Substitutions in a minibinder against a Poaceae response regulatory domain-containing protein

The target was a response regulatory domain-containing protein from Poaceae, possibly a single domain of it.

Target sequence: MSTPSIGNEPEGTRRPHVLVVDDTRGDRLVLTYLLQRSHVRVTAVEGVKEALEFLDSQNDVNMIVSDYCMPEMNGYDLLMEVKNSPPLAHIPVVIASSDNIPERIQKCLDGGAKEYIVKPVQIPDVLRILRYI

Starting binder sequence: SWEFLFREFAGSSIRQLEGEVREAEAHVRDLAAQGRFGELYRQYLYLWNFLKAYLAERRRAAQ

Folding the sequences together gives this model.
């Protein structure tokens, strides 16, 4: 798998910035590849703590796409932290999980997630979710 | 490239690599069951093949 070029965009041209949160490295790499082909800047981190640290230090994230099952804190925990933080609450959160569990899906949507996608995330999914930005 | 993937996975333990193999395999099988053999399928198939070969190498080196 080749690495897309990141960070070559000229100053003053703004592409959307998506934060990808997933403890599975392969899934992070594939999703990053798909997003970058849609002219999106991507930051990818391994878990909720790292995501919250990044969000605390950066104010230019336009969307979060997060796995659900991660060590220590899950994607719902991240969703609640984002939605309950006034500086972050406007950021659309999409959950992407291997689990097709109706109760979990509804819980995430009720908590303010824009969408819950059952993995693998596919190209039509990417095109659809980018419209939430 | 396999050179990029070696760097990405160089810090992973054997147990972590085993999990990565299972997840990539699951995605390949799911896309195939849907008849989805496009770019996403090719990316996961490439990843799965790399991970299987790398895991085998890491297990041999651990003997």
């Amino acid at each position: 798998m080749s690495t897309p070029s990141i960070g070559n965009e000229p100053e003053g041209t703004r592409r959307p910035h998506v934060l990808v949160v997933d403890d599975t490295r392969g899934d992070r790499l594939v999703l990053t590849y798909l997003l970058q082909r849609s002219h999106v800047r991507v930051t990818a981190v391994e878990g909720v703590k790292e995501a919250l640290e990044f969000l605390d230090s950066q104010n230019d994230v336009n969307m979060i796409v997060s796995d659900y099952c991660m060590p220590e804190m899950n994607g719902y925990d991240l969703l609640m932290e984002v939605k309950n933080s006034p500086p972050l609450a406007h950021i659309p959160v999409v959950i992407a999980s291997s689990d097709n569990i109706p109760e979990r899906i509804q819980k995430c949507l009720d908590g303010g997630a824009k969408e819950y996608i059952v993995k693998p995330v596919q190209i039509p999914d990417v095109l659809r979710i980018l419209r939430y930005i | 490239s396999w050179e990029f993937l070696f760097r990405e996975f160089a810090g992973s333990s054997i147990r972590q690599l085993e999990g990565e193999v299972r997840e990539a395999e699951a995605h390949v099988r799911d896309l195939a069951a849907q008849g989805r053999f496009g770019e996403l399928y090719r990316q996961y198939l490439y990843l799965w093949n790399f991970l299987k070969a790398y895991l085998a190498e890491r297990r041999r080196a651990a003997q």

All structures and effects on binding described here came from computational prediction, and none was measured in a laboratory.

In the first step, F4P made predicted affinity fall sharply. Phe4, in the binder's first helix, had rested against target Leu29, and the variant could not be placed reliably on the target. Proline removes the aromatic ring and restricts the backbone, and either effect may have contributed. The starting design remained the parent sequence, meaning the best so far and the basis of the next variant.

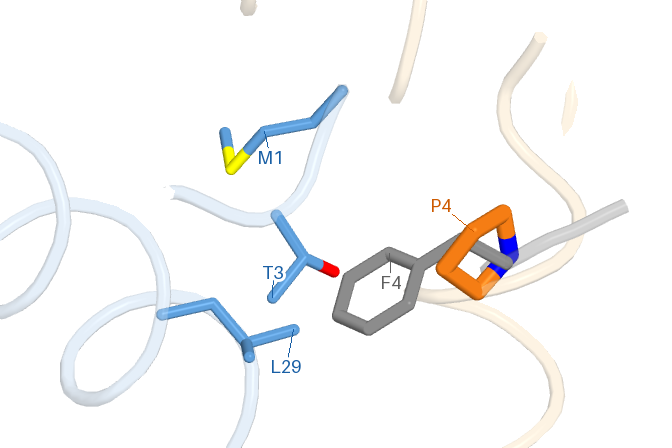
F4P overlaid on the parent pose, with the old side chain in gray, the new one in orange, and target Met1, Thr3 and Leu29 in blue. In every panel, a dashed line is a polar contact in that particular model; some don't hold up in repeat predictions, and the text doesn't count them.

Step 2, E20D, was strongly disfavored by the calculation. Glu20, in the binder's second helix, had lain against target Thr24 and Arg25 and hydrogen-bonded to the backbone of Arg25 and Gly26. The variant had no dependable binding geometry. Aspartate keeps the charge but is one methylene shorter, which suggested that reaching this backbone mattered.

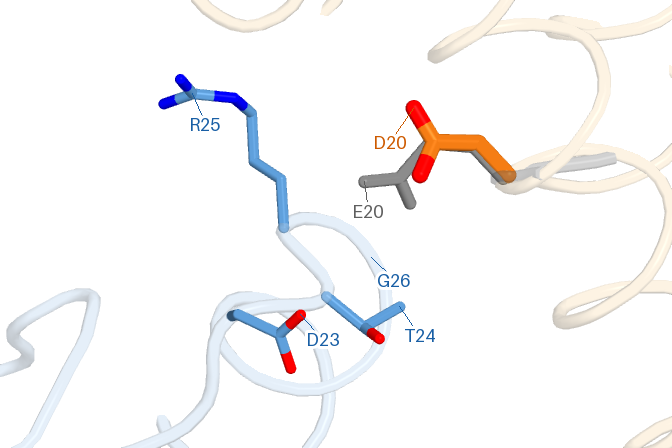
E20D on the parent pose, beside target Thr24, Arg25 and Gly26.

Step 3 combined F9D with E20K and scored far below the parent sequence. Binder Phe9, in the first helix, had contacted target Arg25 and Leu29. Aspartate is a poor partner for leucine, while lysine at binder position 20 cannot accept hydrogen bonds and would bring positive charge near Arg25. Either substitution could have accounted for the lack of a well-defined complex.

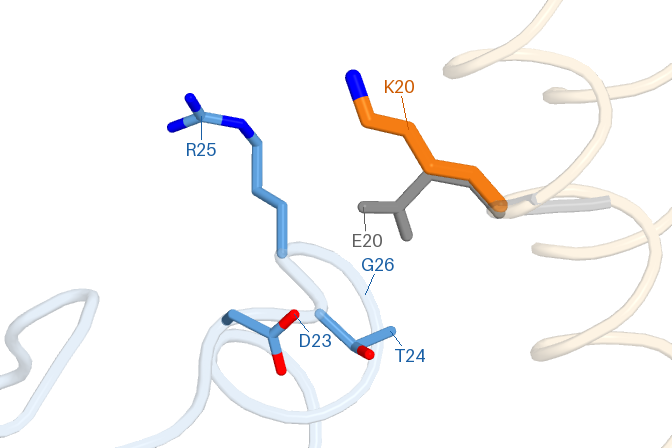
E20K on the parent pose, with target Asp23 through Gly26.

With E8F and E23D, in step 4, the design was predicted to bind much worse, and its placement became uncertain. Binder Glu8 had formed a salt bridge and a backbone hydrogen bond with target Arg25 and touched Leu29. Binder Glu23 had met target Thr24, close to the like charge of Asp27. Phenylalanine cannot form the salt bridge, and aspartate retains the negative charge, but their effects were not separated.

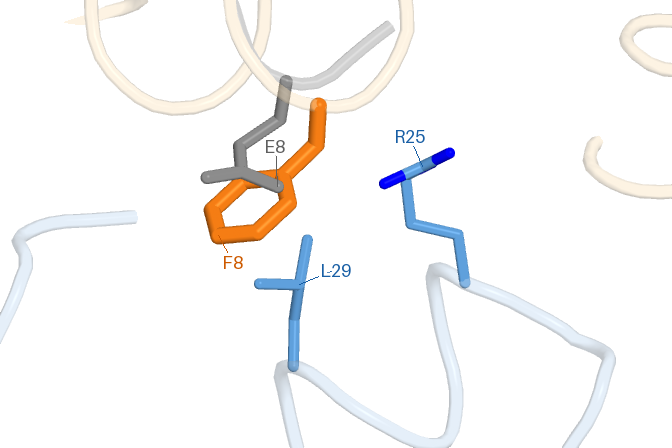
E8F overlaid on the parent pose near target Arg25 and Leu29.

In step 5, L40Y and Y44K, both in the binder's third helix, were predicted to be severely damaging. Leu40 had contacted target Leu34 and Gln122, while binder Tyr44 had hydrogen-bonded to target Asp27 and covered Val30. No reliable complex emerged. Crowding at position 40 and loss of the ring at position 44 were both plausible causes.

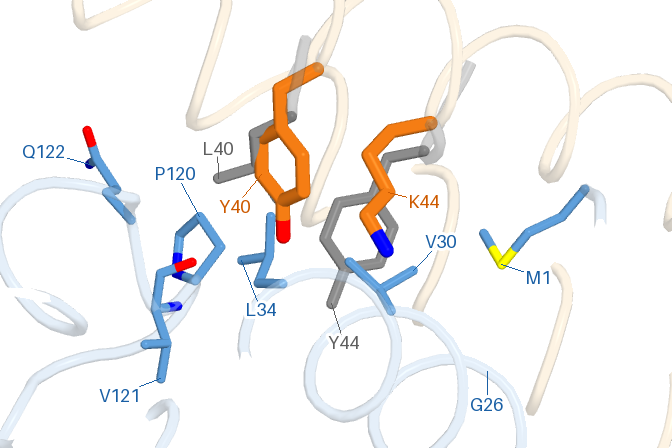
L40Y and Y44K on the parent pose, among target Val30, Leu34, Pro120 and Gln122.

Predicted affinity fell steeply with L31S in step 6. Leu31, in the binder's second helix, had leaned on target Pro120 and Gln122. The variant's contacts could not be established, but the small, polar serine probably offered too little nonpolar surface to the proline ring.

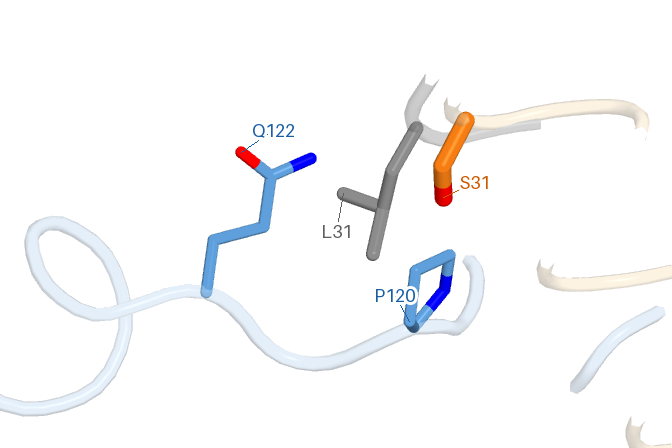
L31S on the parent pose, facing target Pro120 and Gln122.

Step 7 introduced E20P, which scored far below the parent sequence and left the binder's orientation unresolved. Proline has no side-chain group to hydrogen-bond with the backbone of target Arg25 and Gly26, and it may also have distorted the second helix.

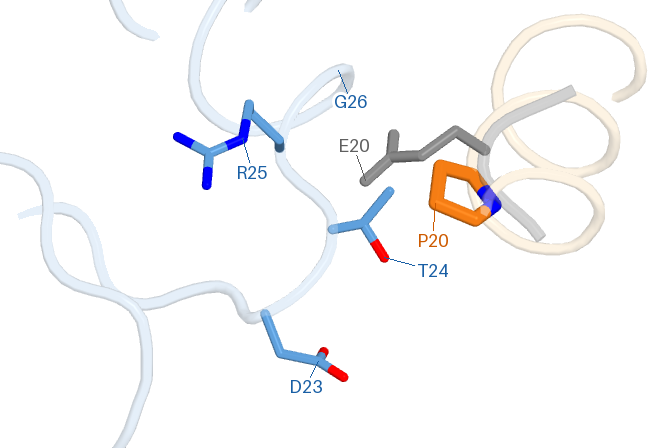
E20P overlaid on the parent pose at target Thr24, Arg25 and Gly26.

Q43L, in step 8, was heavily disfavored by the calculation. Gln43, in the binder's third helix, had touched target Met1 and Tyr33, and the variant gave no trustworthy arrangement. Leucine is of similar size and could in principle make such contacts, so they did not explain the result.

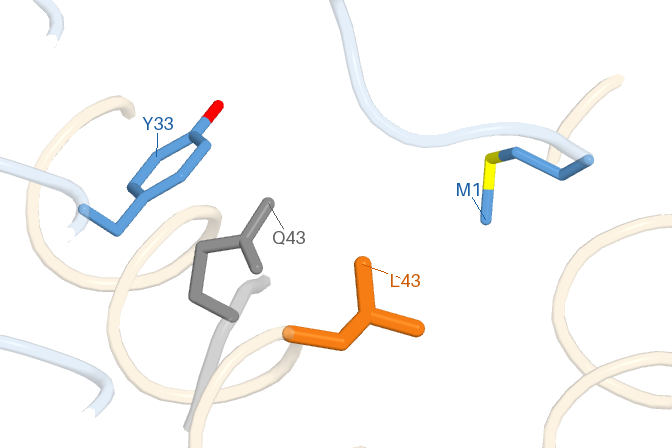
Q43L with target Met1 and Tyr33.

In step 9, D30T made predicted affinity rise sharply. Asp30, in the binder's second helix, had only grazed target Lys119 and Pro120, whereas threonine settled against Pro120. An uncharged side chain with a methyl group probably suited the nonpolar proline ring better than a carboxylate, which is costly to shield from water. This variant became the parent sequence.

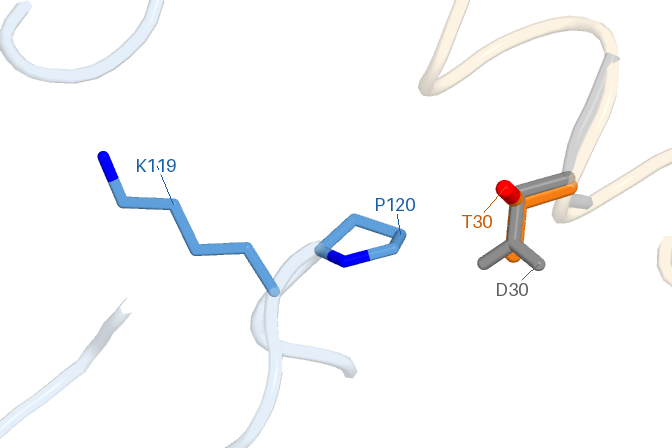
D30T beside target Lys119 and Pro120.

Step 10 paired F4A with E8R, and the design was predicted to bind far worse than the new parent sequence. Both binder positions had contacted target Leu29, and Glu8 had paired with target Arg25. Alanine would shrink the nonpolar contact and arginine would turn attraction into repulsion, so either might explain why no clear binding mode was found.

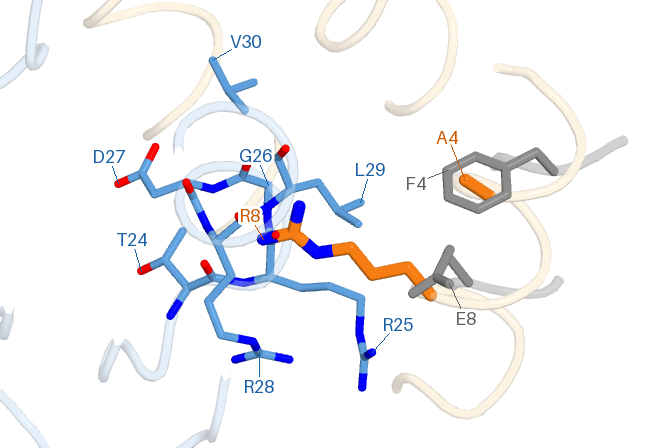
F4A and E8R on the parent pose, along target Thr24 through Val30.

E39Y with Y44W, in step 11, was predicted to be highly damaging. In the parent sequence, binder Glu39 lay against target Tyr33, hydrogen-bonded to it and formed a salt bridge with Arg37. Tyrosine would forfeit that charge pair, and the bulkier tryptophan lacks the hydroxyl that binder Tyr44 offered to target Asp27. The modelled complex was too uncertain to show what either new residue did.

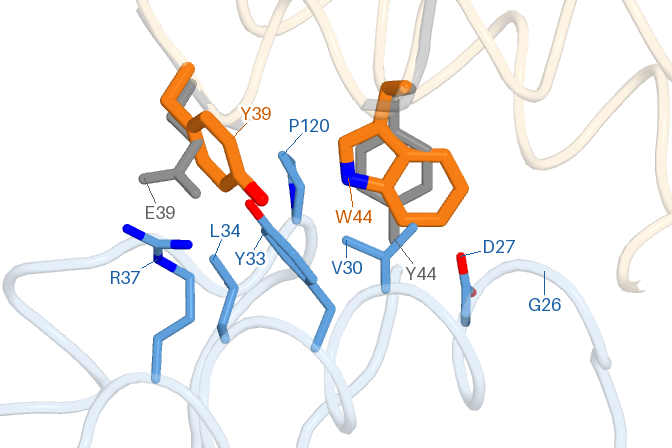
E39Y and Y44W on the parent pose, with target Asp27, Val30, Tyr33 and Arg37.

Step 12, E23T together with R36N, was favored by the calculation. Binder Thr23 kept the contact with target Thr24 while removing a negative charge near target Asp27. In the binder loop between the second and third helices, Asn36 hydrogen-bonded to target Gln122, as arginine had. Relief of charge repulsion was a reasonable explanation, although neither substitution was tested alone. Both were carried forward.

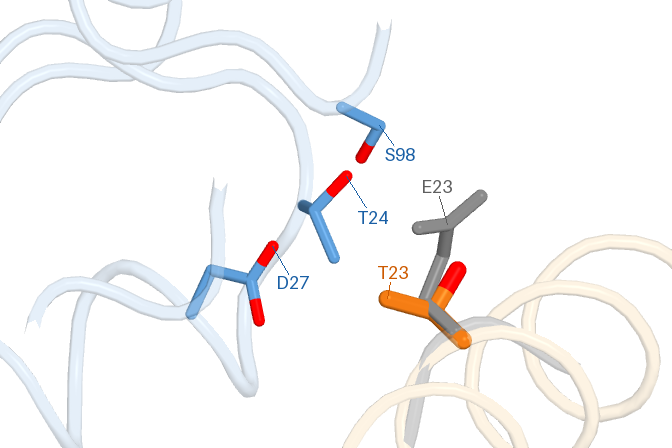
E23T near target Thr24, Asp27 and Ser98.

In step 13, E20L and L40D scored far below the updated parent sequence, and the binder could not be positioned with confidence. Leucine at position 20 cannot reproduce the glutamate's hydrogen bonds to the target backbone. Binder Leu40, which by then touched only target Gln122, gave way to a charge in partly nonpolar surroundings. Both may have carried a cost.

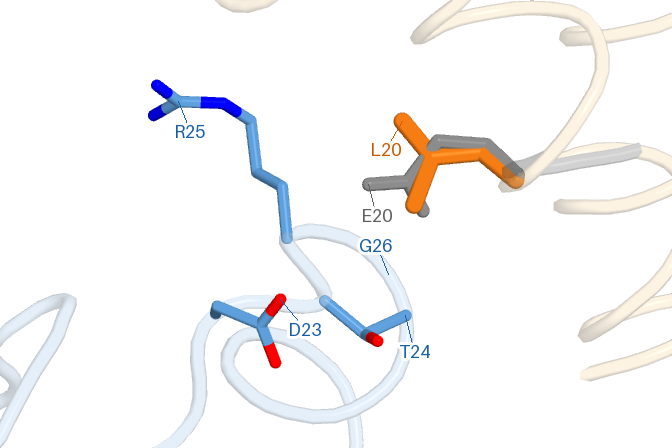
E20L on the parent pose, next to target Thr24, Arg25 and Gly26.

E20S alone, in step 14, brought a large fall in predicted affinity. Where glutamate had engaged target Thr24, Arg25 and Gly26, serine made no consistent contact. As with aspartate, a polar side chain was apparently insufficient without the length to span the gap.

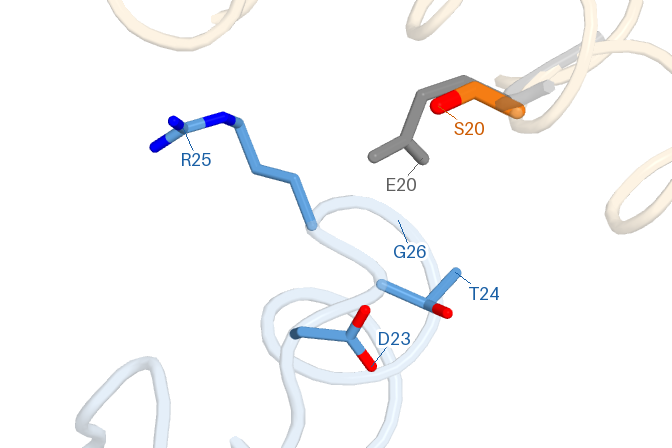
E20S with target Asp23 through Gly26.

Step 15 applied Q43L to the current parent sequence, and the variant was predicted to bind much worse. Binder Gln43 had here contacted only target Tyr33, and leucine again yielded no credible complex. The preference for glutamine thus held in two backgrounds, though the contacts gave no reason for it.

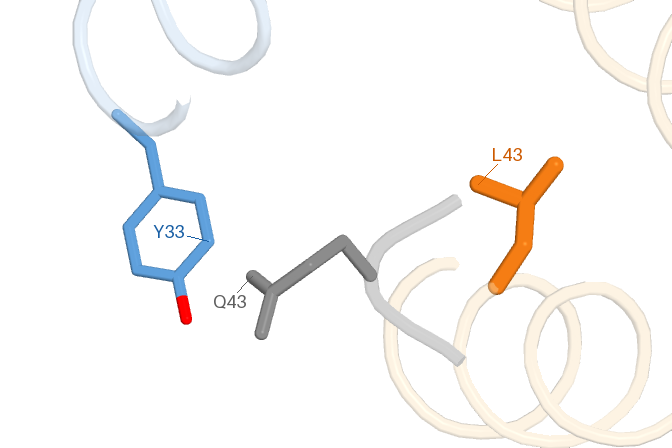
Q43L overlaid on the parent pose beside target Tyr33.

L40V, in step 16, was predicted to be advantageous. Valine touched target Leu34 as well as Gln122, and its neighbors in the third helix gained contacts: binder Glu39 with target Ile123, binder Gln43 with target Val30, and binder Tyr44 with target Pro120. In exchange, binder Thr30 left target Pro120, while binder Leu31 and Gln34 lost their contact and hydrogen bond, respectively, with target Gln122. The smaller side chain may have let the third helix sit closer at some expense to the second. The variant became the parent sequence.

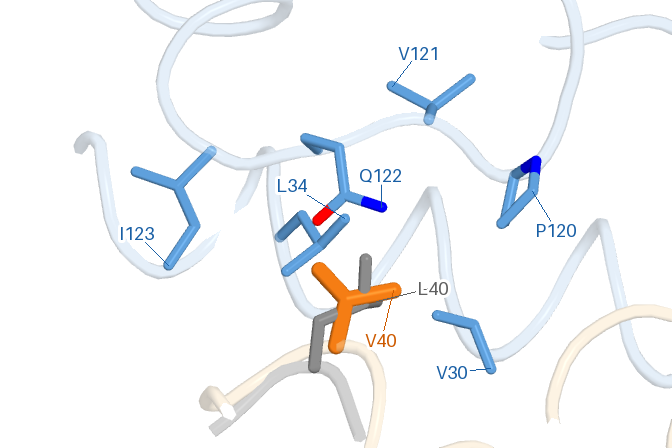
L40V among target Val30, Leu34, Pro120, Gln122 and Ile123.

In step 17, V40S was predicted to be tolerated, scoring about level with the parent sequence. Serine gave up target Leu34 but still touched Gln122 and hydrogen-bonded to the backbone of Val121. Binder Thr30 returned to target Pro120, and binder Leu31 and Asn36 engaged target Gln122, while binder Glu39 lost target Ile123. These exchanges appeared to balance, suggesting that small size mattered more here than hydrophobicity. Valine was retained.

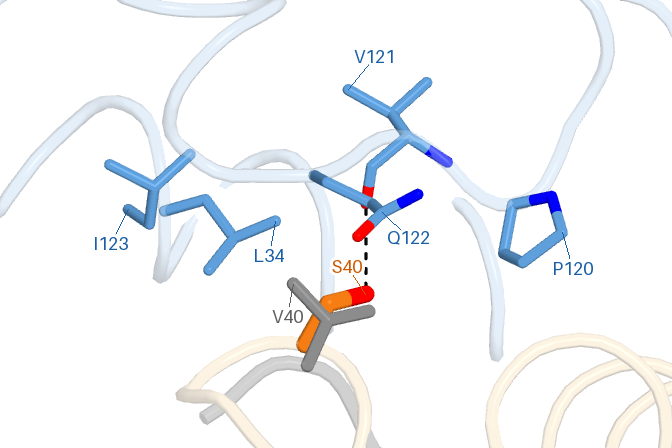
V40S with target Leu34, Val121, Gln122 and Ile123.

The best design overall came from step 16 and carried E23T, D30T, R36N and L40V. It was predicted to bind far better than the starting design, and its interface was modelled with confidence.

Final binder sequence: SWEFLFREFAGSSIRQLEGEVRTAEAHVRTLAAQGNFGEVYRQYLYLWNFLKAYLAERRRAAQ

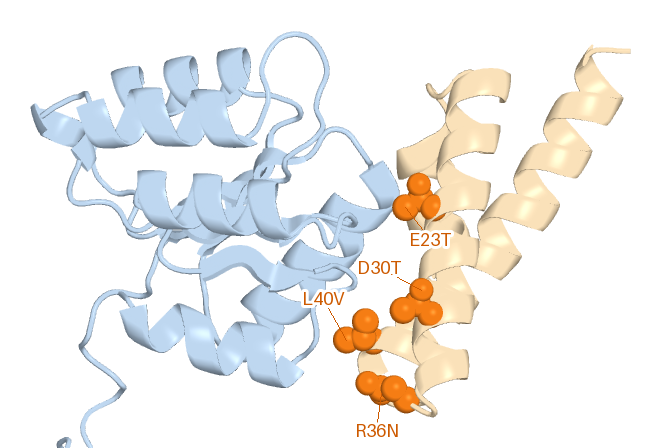
The whole final complex, with the target in pale blue, the binder in pale orange and the side chains that differ from the start as orange spheres.

Taken together, the predictions favored a binder that engaged the target's Thr24 to Leu34 stretch and its Lys119 to Ile123 segment. The clearest preference was for glutamate at binder position 20, long enough to hydrogen-bond to the backbone of target Arg25 and Gly26. In the first helix, aromatic Phe4 and Phe9 covered target Leu29, and acidic Glu8 paired with target Arg25. Binder Tyr44 supplied a hydroxyl to target Asp27 and a ring to Val30 and Pro120, while binder Glu39 and Gln43 met target Tyr33. Positions 8, 9, 39 and 44 were changed only in pairs, so their individual importance remained an inference. Binder His27, hydrogen-bonded to target Asp27, and binder Leu47, against target Gly26, were never varied.

Near target Pro120, the calculation preferred leucine to serine at binder position 31 and threonine to aspartate at position 30. It also favored a small residue, valine or serine, at position 40, and neutral Thr23 in combination with Asn36. The predictions argued against proline at helical positions 4 and 20, shortening Glu20, and leucine at position 43. Less directly, they also argued against positive charge near target Arg25, negative charge near target Asp27, and added bulk at binder positions 40 and 44.